The target was a DUF2783 domain-containing protein.

Target sequence: MTLNTQPNLARPDDFYEALIDMHRDLDDAQSQSANAQLILLLANHIGDHATLLEAIRYAREGVIDMPARNGEARPLAA

Starting nanobody, numbered sequentially along the chain: QVQLVESGGGLVQAGGSLRLSCGASGTTSSFSLMGWYRQASGKQRELVASIFSSGRTDYADSVKGRFTISRDNAKNTVYLQMNSLKPEDTAVYYCKAVEFEIMVRYDYWGQGTQVTVSS

The predicted pose of the binder on its target:
Amino acid sequence: MTLNTQPNLARPDDFYEALIDMHRDLDDAQSQSANAQLILLLANHIGDHATLLEAIRYAREGVIDMPARNGEARPLAA
Amino acid sequence: QVQLVESGGGLVQAGGSLRLSCGASGTTSSFSLMGWYRQASGKQRELVASIFSSGRTDYADSVKGRFTISRDNAKNTVYLQMNSLKPEDTAVYYCKAVEFEIMVRYDYWGQGTQVTVSS
């Protein structure tokens, strides 16, 4: 299994809506915990060690190399 | 670059109506969420109404039954129909849009439009 960095969600709009809803009425600490729990559940489902390490690398480099935009960029679902 | 441009604000008598519009330019992407926030002088910015690309809506309790949010996904435009306006609705109204890429969420804000409701 190799990391897929191209669009792959079957129902992206529905999934993004669910992510926004996950944070509803949560404070900042609860939101960070929800994000961490979701990451660990999804990582456990993927399972493949090499793929997971590549995803960690992309996430770290993505924050460091964030492209310039006029919008406020936020980590996924924060 | 993405720009959100609000229009439709102004001065209106209590009991009157206004329709706000917000158009997005500089992108071909659809927005997962669009909405309206307002900030009265000396107060924190608060959510008024939001609408998902699915069409699902949320409203602040203070505006339910009086305000209606809608969107035109093809035009990347969101609307707020404000009926039965009250002096406490006086505020600067801001458009917000949320876009997701594979790894990043972007939140965009408009410059705001003044709504003043006179008694």
């Amino acid at each position: 299994m190799t990391l897929n960095t191209q669009p792959n969600l079957a129902r992206p709009d529905d999934f993004y809506e669910a992510l926004i809803d996950m944070h509803r009425d949560l404070d900042d600490a609860q939101s960070q915990s929800a994000n961490a729990q979701l990451i660990l559940l999804l990582a456990n489902h993927i399972g493949d060690h090499a793929t997971l390490l590549e995803a960690i690398r992309y996430a770290r480099e993505g924050v460091i190399d964030m492209p310039a935009r006029n919008g406020e960029a936020r980590p996924l679902a924060a | 670059q993405v720009q959100l441009v609000e229009s439709g604000g102004g001065l209106v008598q209590a009991g009157g109506s206004l329709r706000l519009s917000c158009g997005a330019s500089g992108t071909t992407s659809s927005f997962s969420l669009m909405g309206w926030y307002r900030q009265a002088s000396g107060k924190q910015r608060e959510l008024v109404a939001s609408i998902f690309s699915s069409g699902r809506t949320d409203y602040a309790d203070s505006v339910k039954g009086r305000f209606t949010i809608s969107r035109d996904n093809a035009k990347n435009t969101v609307y707020l129909q404000m009926n039965s306006l009250k002096p406490e609705d006086t505020a600067v109204y801001y458009c917000k849009a949320v876009e997701f890429e594979i790894m990043v969420r972007y939140d965009y804000w408009g410059q705001g439009t003044q709504v003043t409701v006179s008694s």

All structures and binding effects described here were computed rather than measured.

The first trial made Asp107Glu in the nanobody's CDR3, and the modelled interface deteriorated. Asp107 had formed a backbone-to-backbone hydrogen bond with target Glu72. Glutamate keeps the charge and could in principle make the same bond, so that contact did not explain the loss, and the variant could not be placed reliably enough to reveal another cause. The starting sequence remained the working design.

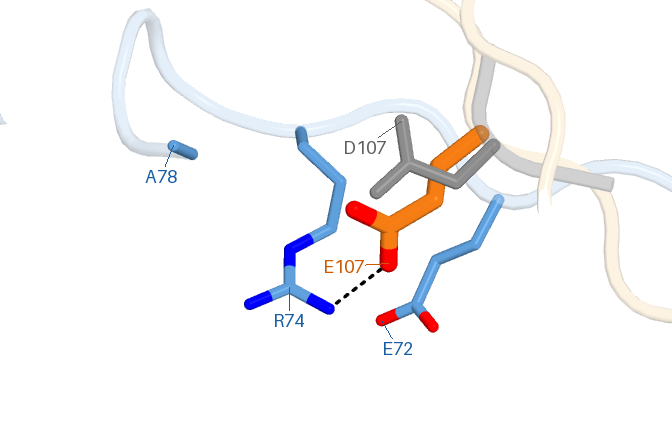
Asp107Glu beside target Glu72, Arg74 and Ala78, with the old side chain in gray, the new one in orange and target residues in blue. Dashes in these pictures mark polar contacts in a single prediction; the text goes by what most predictions agree on, which may be fewer bonds.

Trial 2, Phe52His in CDR2, gave a large predicted loss. Phe52 had rested against Glu17 and Ile20 on a target helix, whereas the histidine variant had no dependable pose. A smaller, more polar ring was probably a poor cover for the isoleucine and the aliphatic stem of the glutamate.

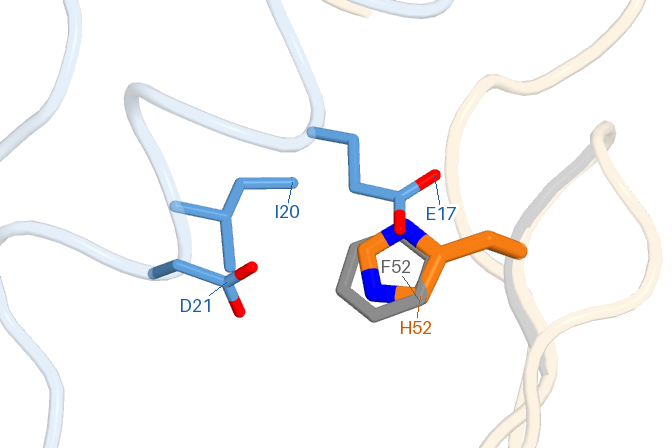
Phe52His superimposed on the earlier pose, with target Glu17, Ile20 and Asp21.

In trial 3, Met103Tyr in CDR3 left the prediction essentially unchanged. Methionine had lain against target Tyr58; tyrosine met target Thr5 instead, and the neighboring binder Val104 lost its contact with target Ala73. This exchange of surfaces brought no apparent advantage, and the mutation was not kept.

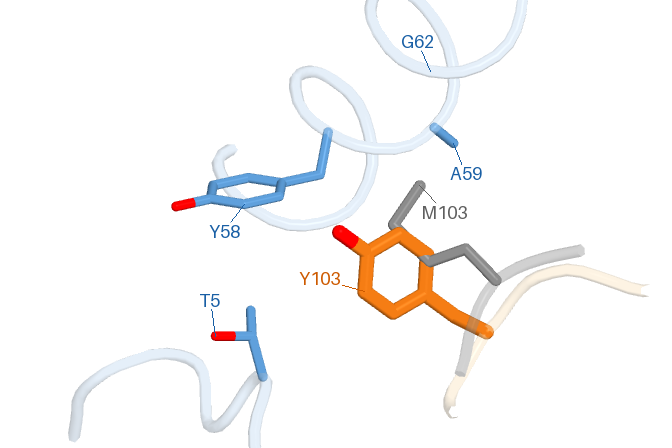
Met103Tyr with target Thr5, Tyr58, Ala59 and Gly62.

Trial 4 combined Phe52Ser, Asp58Val, Arg105Asp and Tyr106Ile, and the predicted effect was negative. Besides removing the Phe52 ring, it took away Asp58's salt bridge to target Arg24 and replaced the tyrosine lying against target Arg69 and Ala73. It also reversed the charge at position 105, whose backbone had paired with target Arg74. No reliable complex emerged, and the blame could not be apportioned.

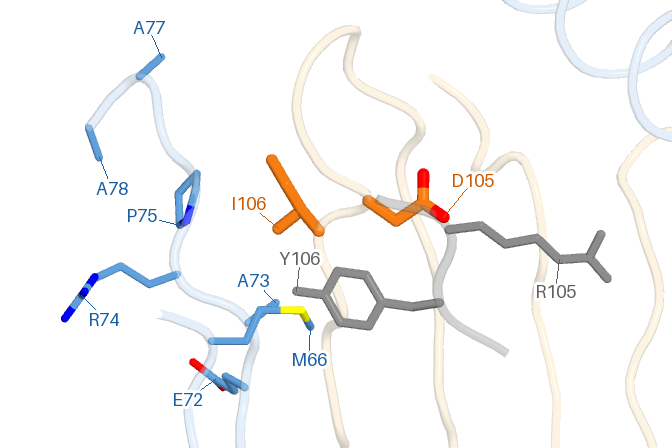
Arg105Asp and Tyr106Ile near target Met66, Glu72, Ala73, Arg74 and Pro75.

Arg105Thr, alone in trial 5, was strongly disfavored by the calculation. Threonine could in principle have preserved the main-chain hydrogen bond to target Arg74, yet the variant's placement was uncertain. This suggested that the side chain mattered too, perhaps through its length or positive charge.

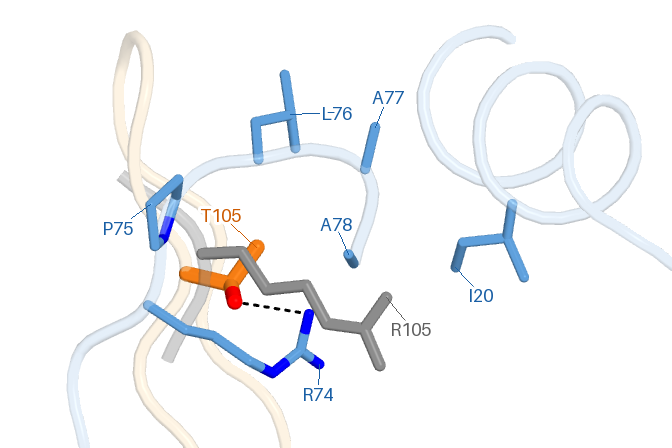
Arg105Thr with target Ile20 and the stretch from Arg74 to Ala78.

Trial 6 brought together Ser53His, Val104Phe and Arg105Lys, with a neutral predicted effect. His53 packed against and hydrogen-bonded to target Asp13, which serine had only grazed. Phe104 reached target Gly62 and Met66 in place of Ala73, while Lys105 merely brushed target Arg74 to Leu76, without the former backbone pairing. Binder Gln1 also lost its hydrogen bond to target Asn70, and binder Glu99 and Tyr108 their polar links to target Arg69. Gains and losses seemed to cancel, and the working design stayed as it was.

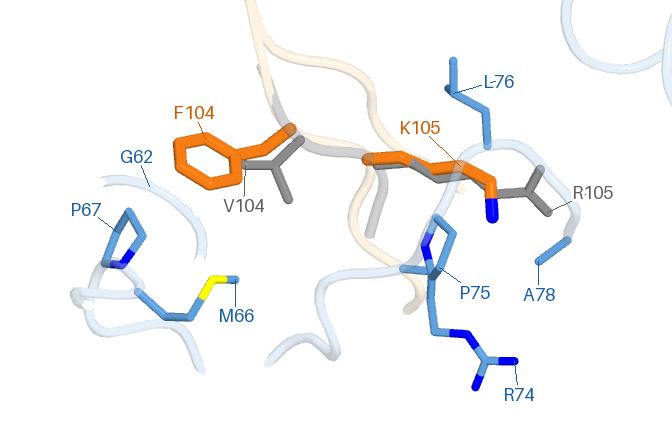
Arg105Lys and Val104Phe among target Gly62, Met66, Arg74, Pro75 and Leu76.

Trial 7 made Ser53His, Arg105Lys, Tyr106Trp and Asp107Glu, and the modelled interface improved. His53 again engaged target Asp13. This time Lys105 kept the backbone pairing with target Arg74, lay along Arg74 and Leu76, and hydrogen-bonded to the target backbone at Pro75, Leu76 and Ala77, a natural role for an amine near exposed carbonyls. Trp106 retained tyrosine's contacts with target Arg69 and Ala73 and spread over Met66, Gly71 and Glu72. Glu107 preserved the backbone bond to target Glu72, despite their like charges, and leaned on Arg74.

All four mutations entered the working design. The broad indole was a tempting explanation, since the histidine and lysine had appeared in a neutral combination and Asp107Glu alone had been disfavored, but no variant isolated it.

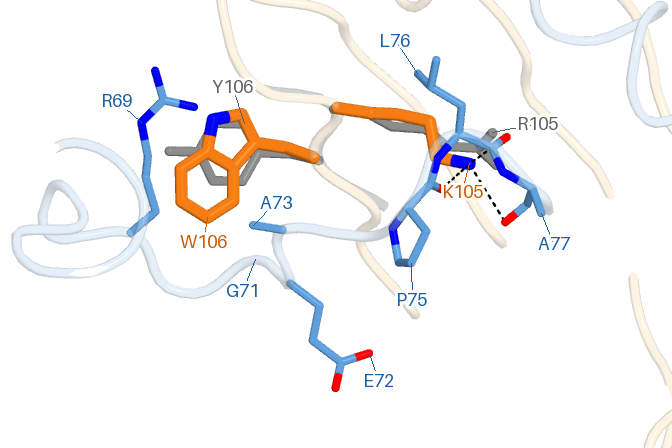
Arg105Lys and Tyr106Trp with target Arg69, Gly71 to Ala73 and Pro75 to Ala77.

With Arg56Leu in trial 8, the modelled interface deteriorated sharply. Arg56 in CDR2 had formed salt bridges to target Glu17 and Asp21, a helical turn apart. Leucine offered no charge to these acids, and no convincing pose was found. The bridges apparently outweighed any repulsion between the arginine and nearby target Arg24.

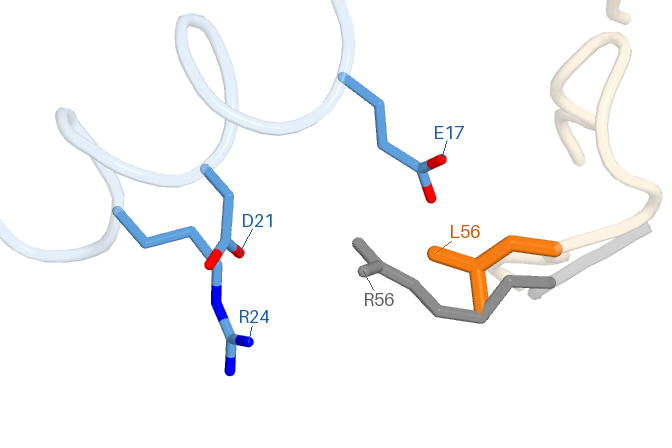
Arg56Leu with target Glu17, Asp21 and Arg24.

Trial 9 made Lys105Ser, and the predicted effect was strongly negative. The variant had no well-defined position on the target. Serine was presumably too short to reproduce lysine's packing along target Arg74 and Leu76 or its reach to the backbone from Pro75 to Ala77, echoing the result with threonine.

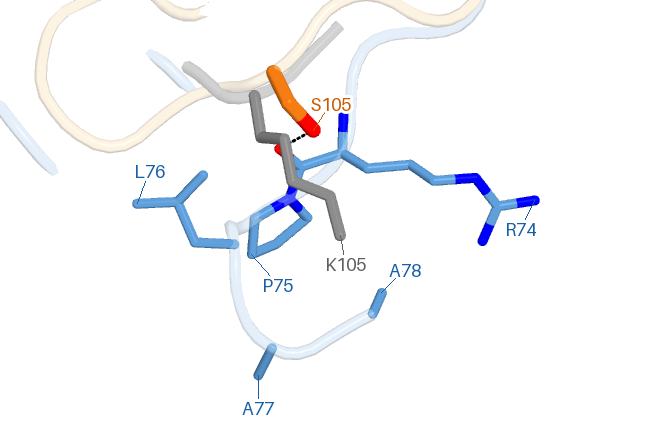
Lys105Ser alongside target residues Arg74 to Ala78.

Met103Pro, in trial 10, produced a predicted gain and was carried forward. Proline gave up methionine's contact with target Tyr58 and made no persistent contact of its own. Binder Ile102 also left target Gln6 and Pro7, and Lys105 lost its hydrogen bond to the backbone of target Leu76. The contacts therefore did not explain the gain. One possibility was that proline's restricted backbone helped hold CDR3 in a suitable shape.

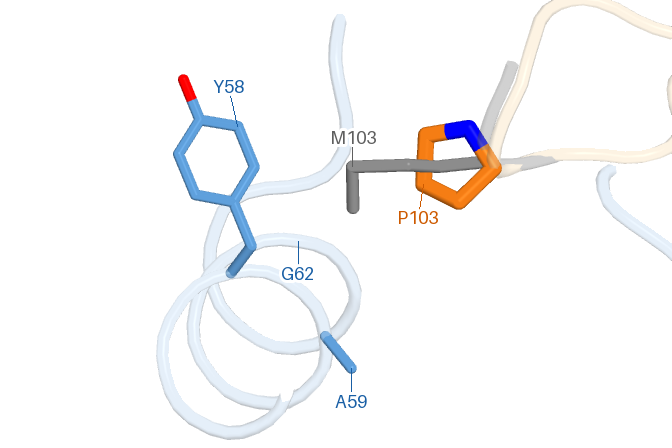
Met103Pro with target Tyr58, Ala59 and Gly62.

Trial 11 combined His53Asn, Ser54Ile, Glu99Lys and Lys105Tyr, for a large predicted loss. His53 and Ser54 had hydrogen-bonded to target Asp13 and Glu17 respectively, and Glu99 had formed a salt bridge with target Arg69. Isoleucine lacks serine's hydroxyl, lysine at 99 would face a like charge, and tyrosine at 105 lacks the flexible, charged arm. Any of these could have contributed, and there was no trustworthy pose to consult.

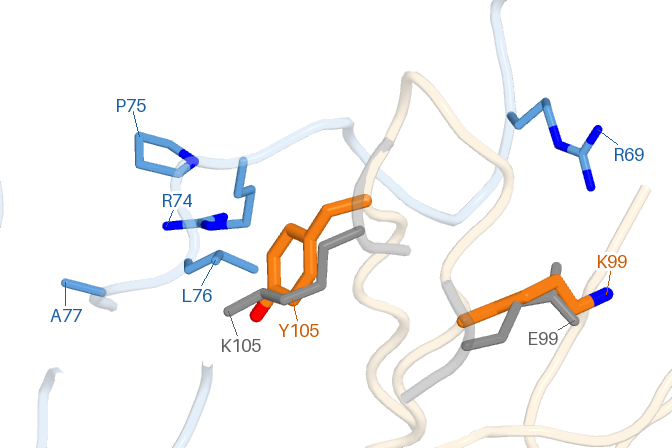
Lys105Tyr and Glu99Lys with target Arg69 and Arg74 to Ala77.

Phe31Gly, Lys105Ser, Trp106Ile and Glu107Asp followed in trial 12 and were heavily disfavored by the calculation. Phe31 in CDR1 had made no lasting contact, but the other three had lined the target loop, with Trp106 by then touching Pro67 as well. The new arrangement was unresolved. Since Lys105Ser had already been very costly alone, the trial said little about its companions.

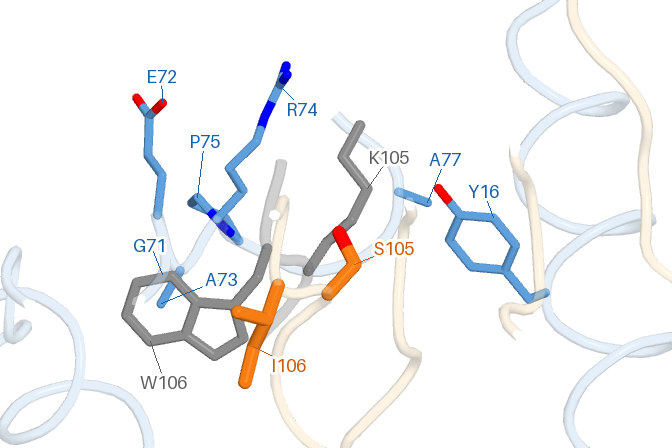
Trp106Ile and Lys105Ser with target Tyr16, Gly71 to Pro75 and Ala77.

In trial 13, Lys105Gly made the modelled interface deteriorate greatly. Glycine paired its backbone with target Leu76 instead of Arg74, and lysine's packing and bond to Pro75 disappeared. Binder Phe100 came away from target Ile20, and new CDR1 contacts, from Ser32 to target Asp13 and Tyr16 and from Leu33 to Tyr16, did not compensate. A long, basic side chain at 105 may thus have helped set the register between the two chains.

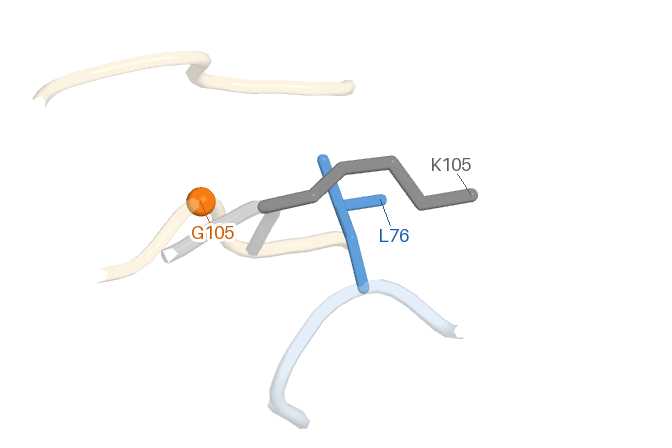
Lys105Gly beside target Leu76, with the old binder laid onto the new pose.

Trial 14 made Phe31Trp, Asp58Asn and Val104Ile, and the predicted effect was positive. Ile104 kept valine's contact with target Ala73 and, being a carbon larger, also reached Pro67. Positions 31 and 58 had no steady contact before or after, the original Asp58 salt bridge having already lapsed. Elsewhere, binder Ser30 gained a hydrogen bond to target Asp13, while Lys105 stopped packing against target Leu76. The added hydrophobic contact at 104 was a plausible contributor, though it was not tested alone. All three mutations joined the working design.

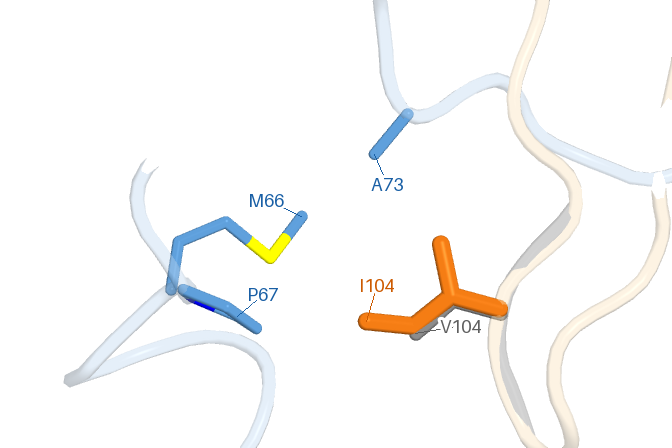
Val104Ile with target Met66, Pro67 and Ala73.

Trial 15, comprising Ser32Met, Leu33Ile, Arg56His and Tyr108Pro, gave a steep predicted loss. Ser32 had only skimmed target Tyr16, Leu33 had touched target Ile20, and Tyr108 had covered target Asn70 and Gly71. The variant could not be positioned with confidence. Histidine, shorter than arginine and mostly neutral, was unlikely to sustain the bridges to target Glu17 and Asp21, although the proline or the CDR1 changes might also have done harm.

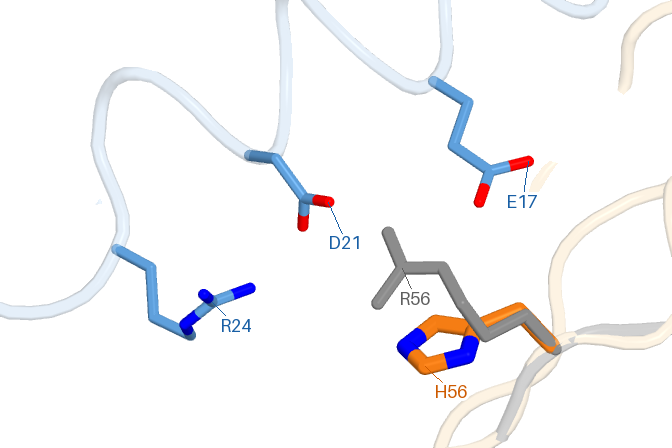
Arg56His superimposed on the earlier pose, with target Glu17, Asp21 and Arg24.

Trial 16 introduced Phe52Tyr, Ser54Gly, Ile102Phe and Glu107Gln, which the calculation strongly disfavored. Tyr52 kept the packing on target Glu17 and Ile20 and added a hydrogen bond to Asp21, while Gln107 kept its contacts and removed the like-charge pairing with target Glu72. Against that, Gly54 lost the hydrogen bond to target Glu17, and Phe102 scarcely reached target Tyr16, where Ile102 had come to rest. Binder Ser30 lost its bond to target Asp13, and Lys105 shifted its packing from target Arg74 to Leu76. Locally attractive changes thus did not rescue the set, and their individual worth remained unknown.

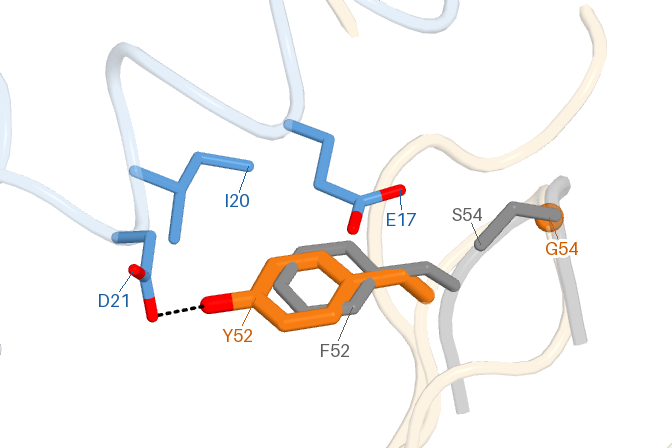
Phe52Tyr and Ser54Gly with target Glu17, Ile20 and Asp21.

Phe52Leu, Glu99Asp, Phe100His and Lys105Leu made up trial 17, and the predicted effect was severely negative. Phe100 had sat against target Tyr16, Ile20 and Leu76, a largely hydrophobic patch that probably suited histidine poorly. The other mutations removed the ring at 52, shortened the acid facing target Arg69 and stripped the amine from 105. The model offered no firm pose, and no single cause could be assigned.

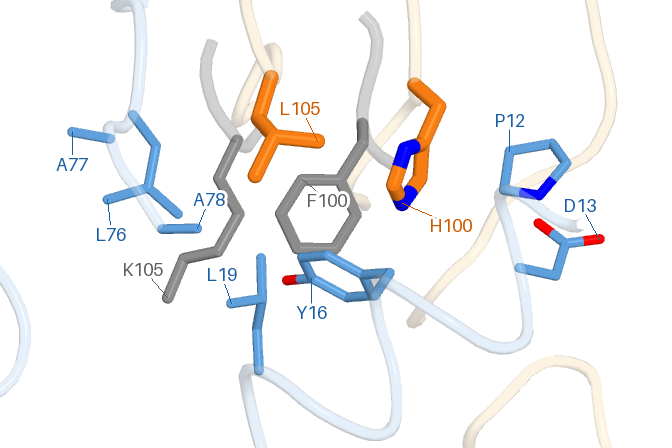
Lys105Leu and Phe100His near target Asp13, Tyr16, Leu19, Leu76 and Ala77.

Trial 18 combined Leu33Ile, Phe52Asn, Arg56Asn and Trp106Gln, and the modelled interface deteriorated badly. Leu33, Phe52 and Arg56 had engaged the target helix, while Trp106 had covered the target loop between Pro67 and Ala73. Neutral amides could supply neither aromatic surface nor salt bridges, so both regions probably suffered, though the variant's geometry was too uncertain to confirm it.

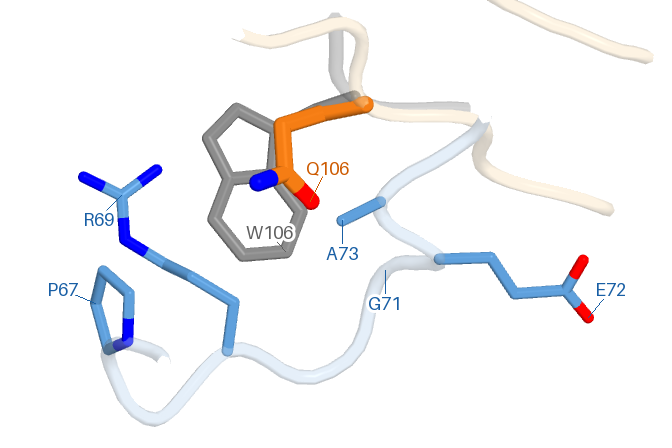
Trp106Gln superimposed on the earlier pose, with target Pro67, Arg69 and Gly71 to Ala73.

Trial 19, Phe100Ser, brought a large predicted loss. In place of the ring's packing against target Tyr16, Ile20 and Leu76, serine hydrogen-bonded to target Asp13, and the nanobody shifted. Binder Ser32 and Leu33 moved onto target Tyr16 as Ile102 left it, Ser32 replaced Ser30 as a partner for Asp13, and Arg56 moved away from target Arg24. These adjustments seemed a poor substitute for a hydrophobic group spanning helix and loop.

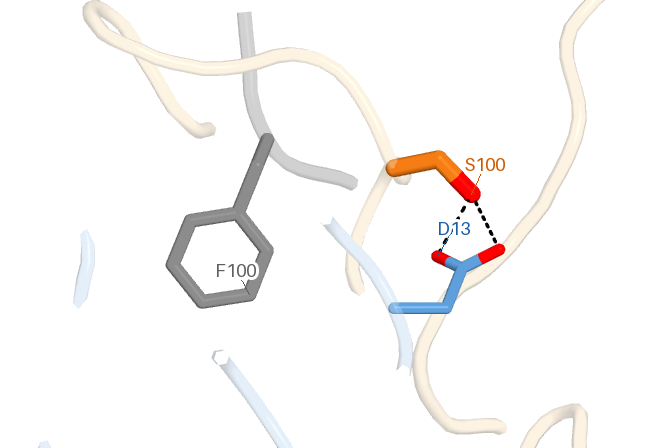
Phe100Ser beside target Asp13, with the old binder laid onto the new pose.

The best design overall was the working design from trial 14, carrying Phe31Trp, Ser53His, Asp58Asn, Met103Pro, Val104Ile, Arg105Lys, Tyr106Trp and Asp107Glu. Its interface was modelled with confidence and represented a large predicted gain over the start.

Final sequence: QVQLVESGGGLVQAGGSLRLSCGASGTTSSWSLMGWYRQASGKQRELVASIFHSGRTNYADSVKGRFTISRDNAKNTVYLQMNSLKPEDTAVYYCKAVEFEIPIKWEYWGQGTQVTVSS

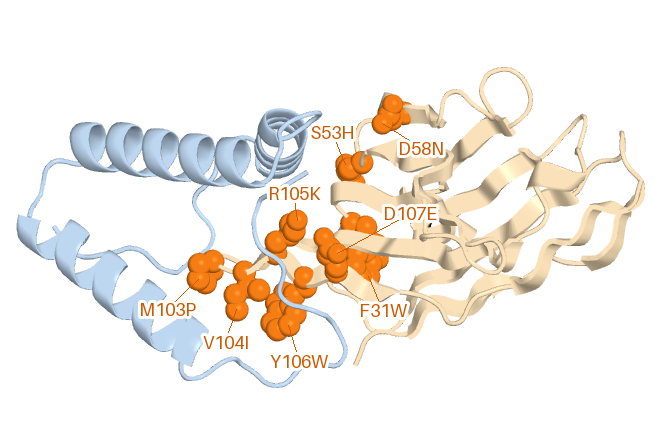
The whole final complex, with the target in pale blue, the binder in pale orange and side chains that differ from the start as orange spheres.

The predictions favored a binder that held both the target helix from Asp13 to Asp21 and the target loop from Pro67 to Leu76. On the helix, that meant phenylalanines at binder positions 52 and 100, joining Leu33 around target Ile20, and an arginine at 56 to reach target Glu17 and Asp21. Single mutations supported the choices at 52, 56 and 100. Hydrogen bonds from binder Ser30 and His53 to target Asp13, and from Ser54 to target Glu17, completed this side, although their separate value was untested.

Along the loop, the calculation favored backbone pairing through binder positions 105 and 107, with a long, basic side chain at 105. The best combination also placed a broad tryptophan at 106, a hydrophobic isoleucine at 104, and glutamates at 99 and 101 opposite target Arg69. Proline was favored at 103 without any steady contact. The changes to avoid were smaller or more polar replacements for the two phenylalanines, loss of the charge at 56, and short, uncharged residues at 105. Even a conservative mutation needed judging in context, since Asp107Glu was disfavored alone yet belonged to the best predicted design.